Mutating a minibinder against a STAS domain-containing protein

The target was a STAS domain-containing protein from Balneolaceae.

Target sequence: MNIIDTHKEGQVLSVTIHSHFNLRTKNKIESRLTPGINKLTINLINCNFIDSEGVIFLHEWLKSGNDLLLKKPPPIFFEILEILELDDLWDLENIIIN

Starting binder sequence: MEREIIRLPAFDENGKLYVAEFEILEGADYDSYFDEDNELVIDGEEDSVIIRDIEIAETEEEAEKLKEIYRKKMREDLKKRGLIPKD

This is the structural model for those sequences.
Amino acid sequence: MNIIDTHKEGQVLSVTIHSHFNLRTKNKIESRLTPGINKLTINLINCNFIDSEGVIFLHEWLKSGNDLLLKKPPPIFFEILEILELDDLWDLENIIIN
Amino acid sequence: MEREIIRLPAFDENGKLYVAEFEILEGADYDSYFDEDNELVIDGEEDSVIIRDIEIAETEEEAEKLKEIYRKKMREDLKKRGLIPKD
């Protein structure tokens, strides 16, 4: 069973994560990032596990000057952001959609 | 052949904090999740992962102490990587 589904359109990679957002999921997403992609849209509606590797990956993505949309992140995502004190650095109202 | 040590914080669905410390071959892939018995699993291919310790915060006081330790450590690493501002 695939751990993610992806769809590429133009410069956007759209990803649905089916259960875990961890290092393995990050590596799968990275394998689908071809040159020219500068926006990630990630659907987290079915995601029940996120660790710091997932959150740090997204932070690195933003620091590289790329765009990010997160759909329906679970509460634990925000807890990790707060622990790492990244929530003040992210433009959350433009990144998070529910 | 190089190995790295990873300390990985993870929260279960009830917000309980776990911290796994494990060795992994540099660049190796691993999966992480809570199994159906709510045990934190770190799974790598062909014995690439060696678990050293799993710390569990049993109380909110323990959780707050572990969070502070991890905040300091992770933020130092992020500063070194240029991912957050240096002091």

All structures and outcomes here were predicted computationally, and none was tested by experiment.

The first trial made F22V in the binder's second strand, and predicted binding was essentially unchanged. Neither phenylalanine nor the smaller valine touched the target consistently, which probably explains the tolerance. The starting design remained the reference, the best design so far, on which each trial was built and judged.

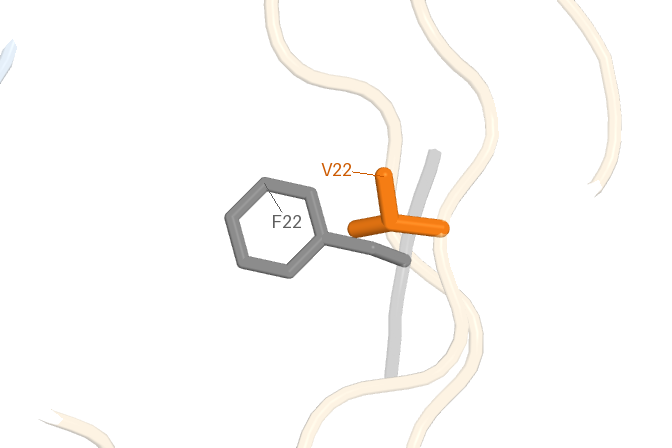
F22V is shown with the old side chain in gray and the new in orange; target residues, blue in other close-ups, are too distant to appear. Each close-up shows one of several predicted models, with close polar atoms joined by dashes; the text follows the consensus of the predictions, so the two can differ.

S32W, in the third strand, was predicted to be deleterious. Ser32 had hydrogen-bonded to the target's Asn22 and Asp51 and rested against its Phe49. With tryptophan, no reliable binding arrangement emerged. Its large ring probably could not fit a site suited to a small hydroxyl group.

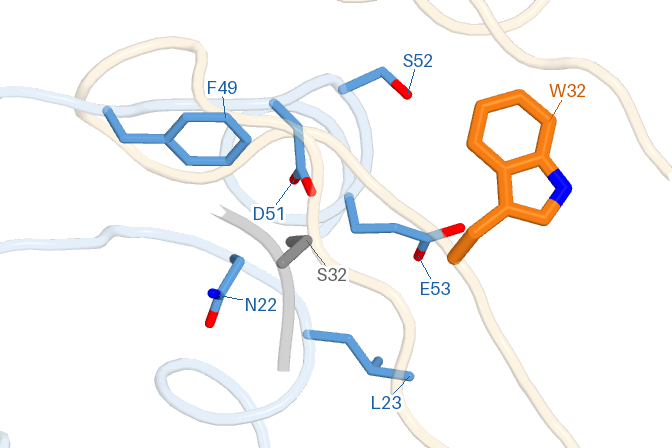
S32W is overlaid on the reference pose near target Asn22, Phe49 and Asp51.

Predicted affinity fell when the loop mutation Y30D was paired with S32H. Tyr30 had lain against the target's Leu23, and the variant could not be placed with confidence. A charge beside that leucine or a ring crowding Ser32's site could each have been responsible.

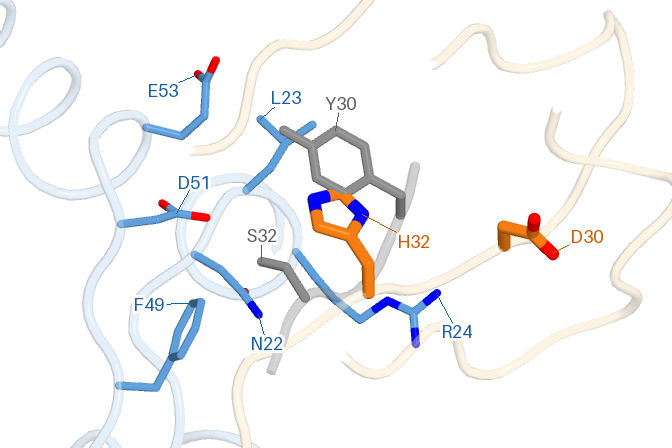
Y30D and S32H are overlaid on the reference pose near target Asn22, Leu23 and Asp51.

A28G in the same loop, together with D31N in the third strand, greatly improved predicted binding. Ala28 had only grazed the target's Leu23, and glycine made no lasting contact. Asp31 had formed a hydrogen bond to target Asn22 and a salt bridge with Arg24, whereas Asn31 leaned on His20. Meanwhile, binder Ile6 settled against target Asp51 and Glu53, and binder Glu4 approached Glu53. These shifts did not clearly explain the gain or assign it to either mutation. The pair was carried into the new reference.

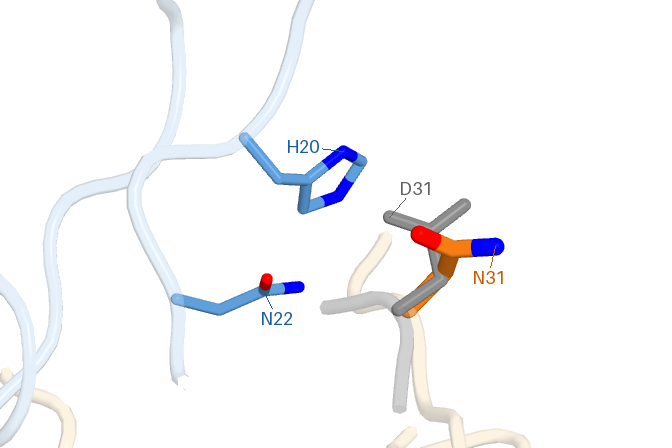
D31N is shown near target His20 and Asn22, with the old binder overlaid on the new pose.

F34A, also in the third strand, was expected to reduce affinity sharply. Phe34 had packed against the target's Phe49, which alanine scarcely reached. A lone methyl group probably left too much of that aromatic ring uncovered.

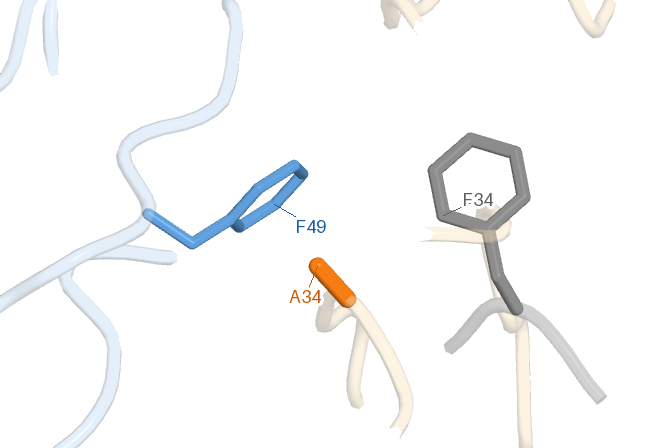
F34A is shown beside target Phe49, with the old binder overlaid on the new pose.

Combining Y70W and R81H in the binder's helix was predicted to be very harmful. Tyr70 had covered the target's Ile83 and Leu84, and Arg81 had lain against its Ile56. No dependable pose remained. Tryptophan may have crowded this hydrophobic patch, or histidine may have lacked arginine's reach.

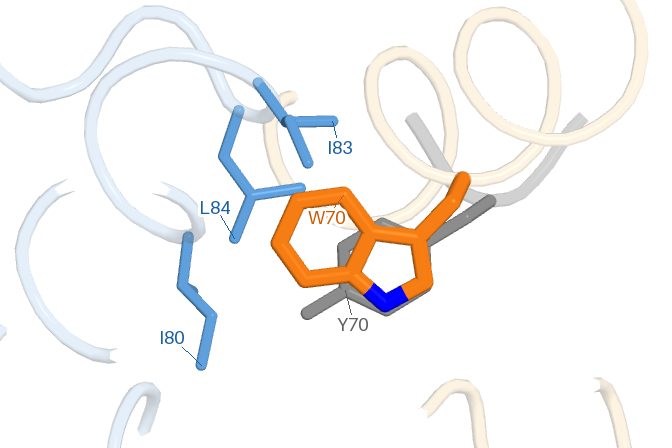
Y70W is overlaid on the reference pose near target Ile80, Ile83 and Leu84.

With I6M in the first strand, predicted affinity dropped steeply. Ile6 had packed against the target's Asp51 and Glu53, but methionine merely brushed Glu53. A backbone hydrogen bond between binder Arg7 and target Ser52 also vanished. Isoleucine branches close to the backbone and favors strands, so it may have held this segment in place better.

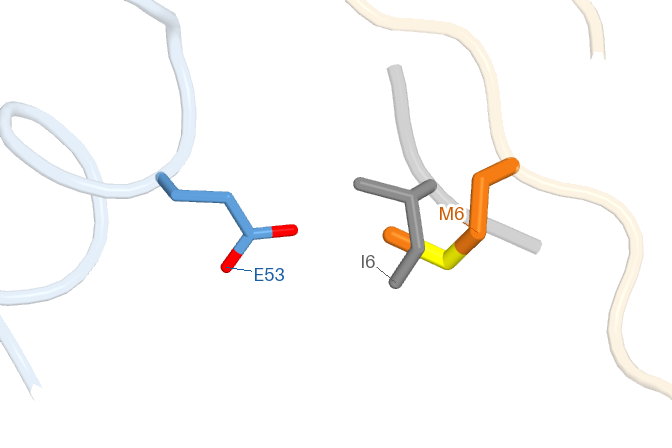
I6M is shown beside target Glu53, with the old binder overlaid on the new pose.

E4L, earlier in that strand, was predicted to be beneficial. Glu4 had put a negative charge close to the target's negative Glu53. Leucine removed that charge and packed against target Leu23, plausibly exchanging repulsion for hydrophobic contact. This variant became the reference.

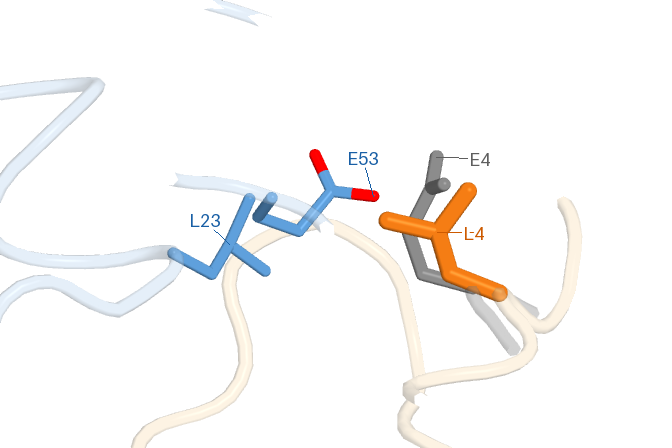
E4L is shown with target Leu23 and Glu53.

N31D restored the original third-strand residue and was predicted to be neutral. Asn31 by then only skimmed the target's His20 and Asn22, while aspartate hydrogen-bonded to His20. Either polar residue seemed acceptable, hinting that the earlier gain owed more to A28G, although that mutation was never tried alone. The reference kept Asn31.

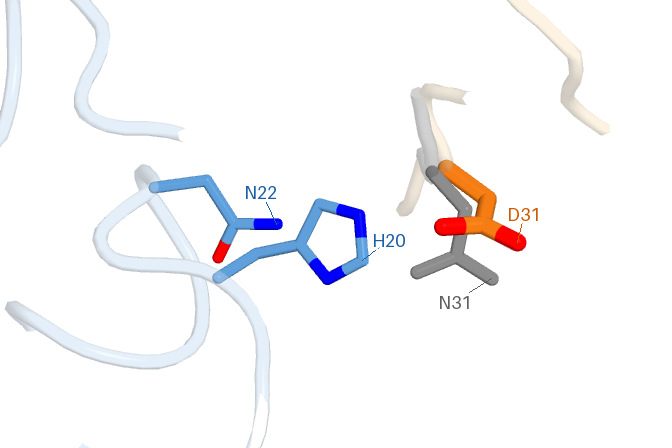
N31D is shown with target His20 and Asn22.

The helix mutation R75H left predicted binding about the same. Histidine preserved arginine's hydrogen bond to the backbone of target Leu84 but gave up the salt bridge with Glu85, suggesting that this charge pair contributed little. Arg75 stayed in the reference.

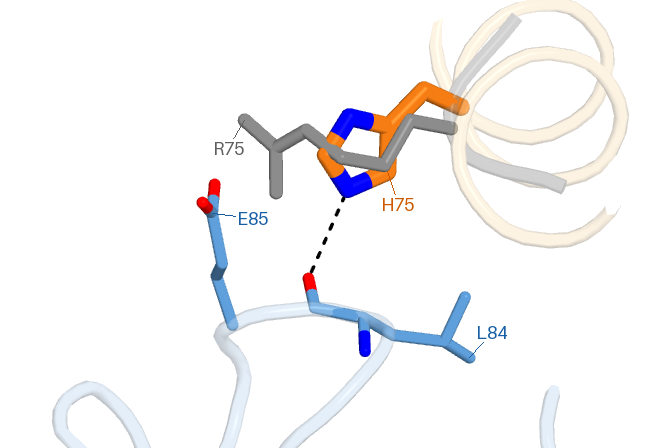
R75H is shown with target Leu84 and Glu85.

Predicted binding was reduced by L8I in the first strand. Leu8 had touched both Phe49 and Asp51 of the target, and isoleucine retained only Asp51. The two side chains are equally large, so leucine's more distant branch point probably gave it the reach to meet the ring.

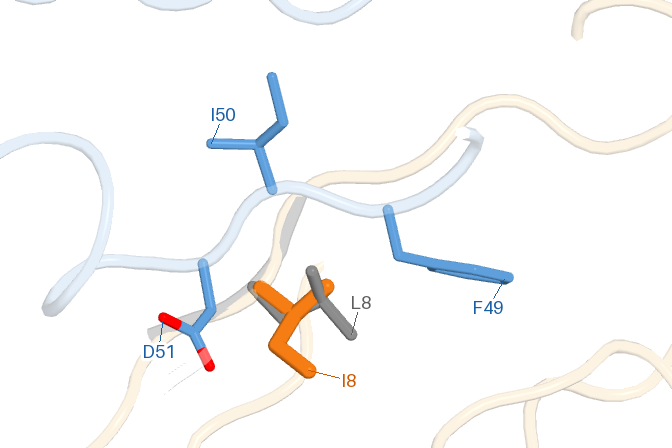
L8I is shown with target Phe49, Ile50 and Asp51.

R71H, in the helix, was predicted to be strongly deleterious. Arg71 had packed against the target's Ile83, and the histidine variant found no convincing placement. Arginine's flexible hydrocarbon stem can lie along a nonpolar neighbor, which a short, rigid ring may have been unable to do.

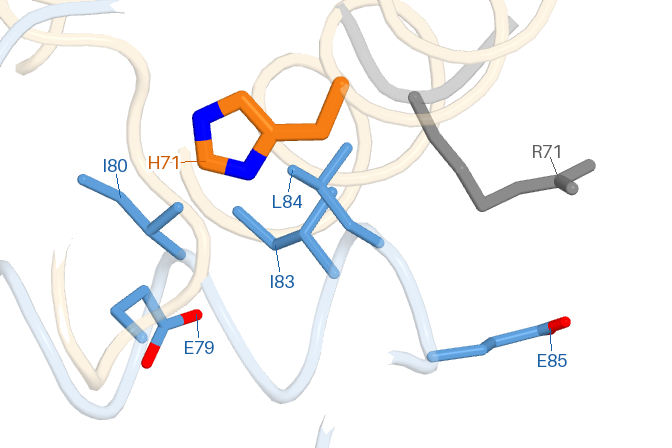
R71H is overlaid on the reference pose near target Ile83, Leu84 and Glu85.

P9I, in the first strand, was expected to enhance affinity. Pro9 had rested on the target's Ile80. Ile9 packed against target Ile83 and formed backbone hydrogen bonding with Ser52, replacing the link from binder Arg7. Proline lacks a backbone NH, so supplying one probably helped the strand pair with the target. Binder Phe11 also gained contact with target Ile80 and Ile83, though Leu4 left target Leu23. This design became the reference.

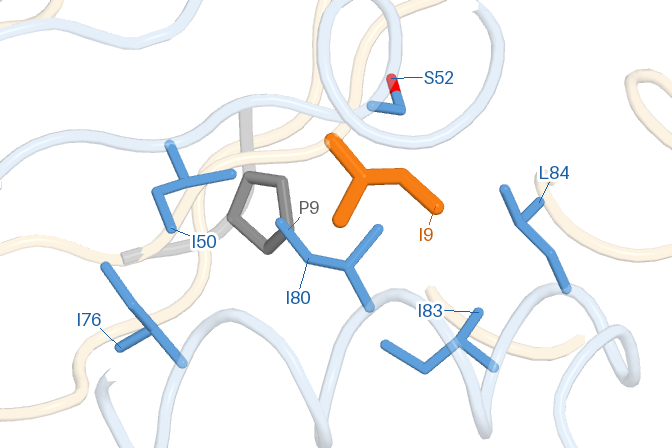
P9I is shown with target Ser52, Ile80 and Ile83.

Predicted affinity declined with R7Y in the same strand. Arg7 had made only glancing contact with the target's Ser52 and Glu53. Tyr7 packed against Ser52 and bonded to its backbone, but the binder shifted and Ile9 lost its own bonding to that serine. The new contacts apparently did not repay those they displaced.

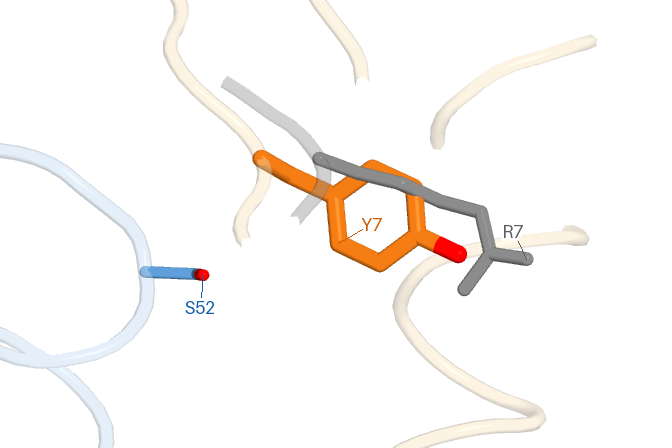
R7Y is shown beside target Ser52, with the old binder overlaid on the new pose.

Y33N in the third strand, combined with K67Q in the helix, was predicted to be harmful. Tyr33 had lightly touched the target's His20 and Phe49, whereas asparagine packed against His20 and hydrogen-bonded to it. Gln67 lay on target Ile83, as lysine had. The contacts did not explain the decline or show which mutation caused it.

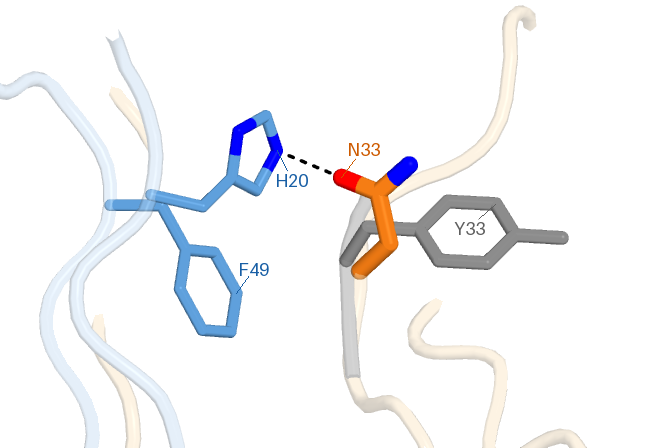
Y33N is shown with target His20 and Phe49.

M74N, in the helix, reduced predicted binding. Met74 had packed against the target's Leu84, while asparagine barely reached Leu84 or Ile56. Nearby, binder Arg71 lost its salt bridge with target Glu85, and Arg75 its hydrogen bond to the Leu84 backbone. A short polar group was probably a poor match for this oily surface.

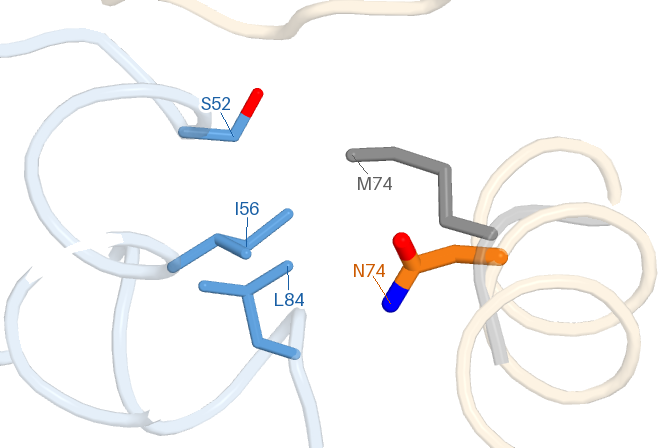
M74N is shown with target Ser52, Ile56 and Leu84.

F34L, in the third strand, was predicted to be harmless. Leucine packed against the target's Phe49 just as phenylalanine had. Taken with the alanine variant, this suggested that hydrophobic bulk mattered here more than aromaticity. The reference retained Phe34.

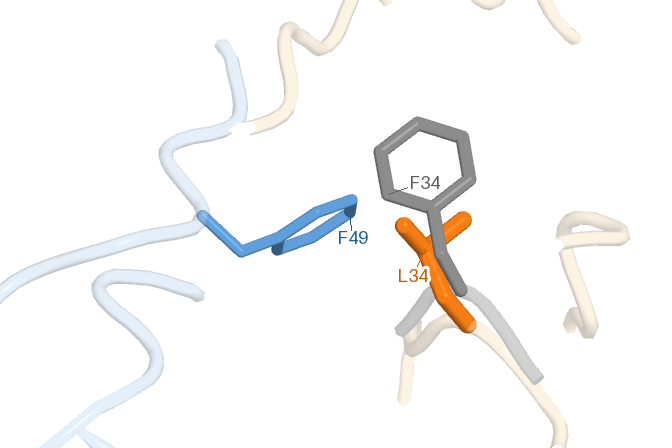
F34L is shown beside target Phe49.

For G82V, in the loop after the helix, predicted affinity fell markedly. Both residues only grazed the target's Lys63, but neighboring binder Leu83 lost its packing on Lys63 and its backbone hydrogen bond to target His59. Glycine can adopt backbone angles that valine resists, and may have allowed the turn that positioned Leu83.

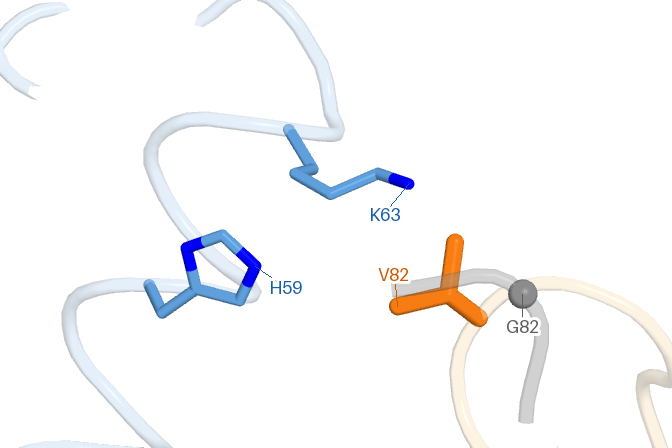
G82V is shown with target His59 and Lys63.

I84V, further along that loop, was expected to lower affinity. Ile84 had packed against the target's Leu89, whereas valine, one carbon smaller, made only faint contact with His59, Leu86 and Leu89. It probably underfilled this hydrophobic site.

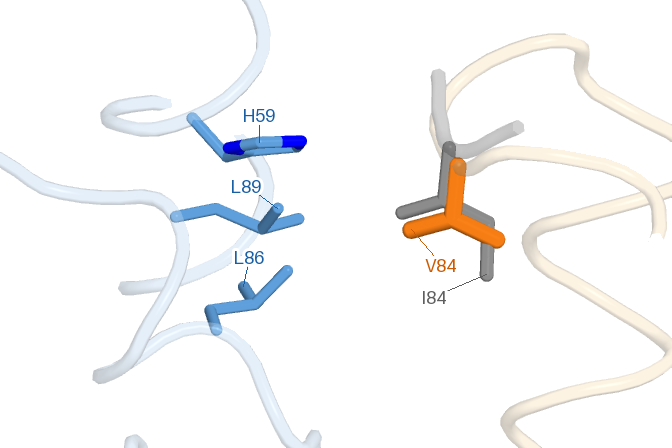
I84V is shown with target His59, Leu86 and Leu89.

The best design overall carried E4L, P9I, A28G and D31N, and its predicted binding was much improved over the start, with a confidently modelled interface.

Final binder sequence: MERLIIRLIAFDENGKLYVAEFEILEGGDYNSYFDEDNELVIDGEEDSVIIRDIEIAETEEEAEKLKEIYRKKMREDLKKRGLIPKD

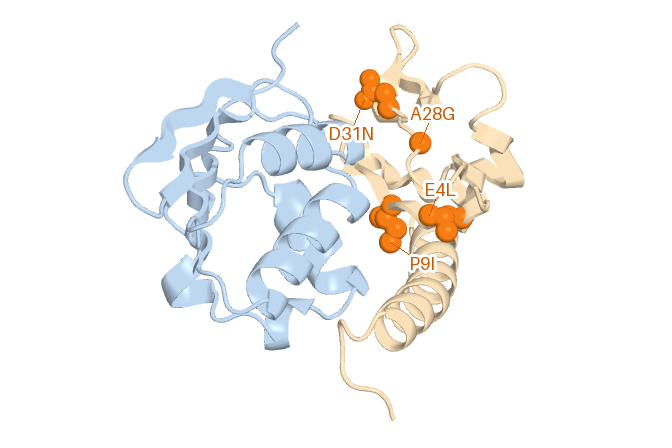
The final complex is shown with the target in pale blue, the binder in pale orange and the mutated side chains as orange spheres.

For this target, the predictions favored a first strand that paired with target Ser52 through the backbone of binder Ile9, supported by Ile6 and Leu8, with leucine preferred to glutamate at position 4. Around the target's Asn22, Phe49 and Asp51, they favored a small hydrogen-bonding Ser32 and a sizable hydrophobic residue at binder position 34. Gly28 was favored alongside Asn31, though aspartate also served at 31.

The target's hydrophobic patch of Ile76, Ile80, Ile83 and Leu84 was covered by the binder's aromatic Phe11 and its long Arg71 and Met74 side chains. Beyond the helix, the predictions favored flexible Gly82, which appeared to position Leu83 by target His59 and Lys63, and Ile84 against target Leu89. They argued against acidic groups near target Glu53, proline at binder position 9, bulk at 7, 32 or 82, and shorter side chains at 71, 74 or 84.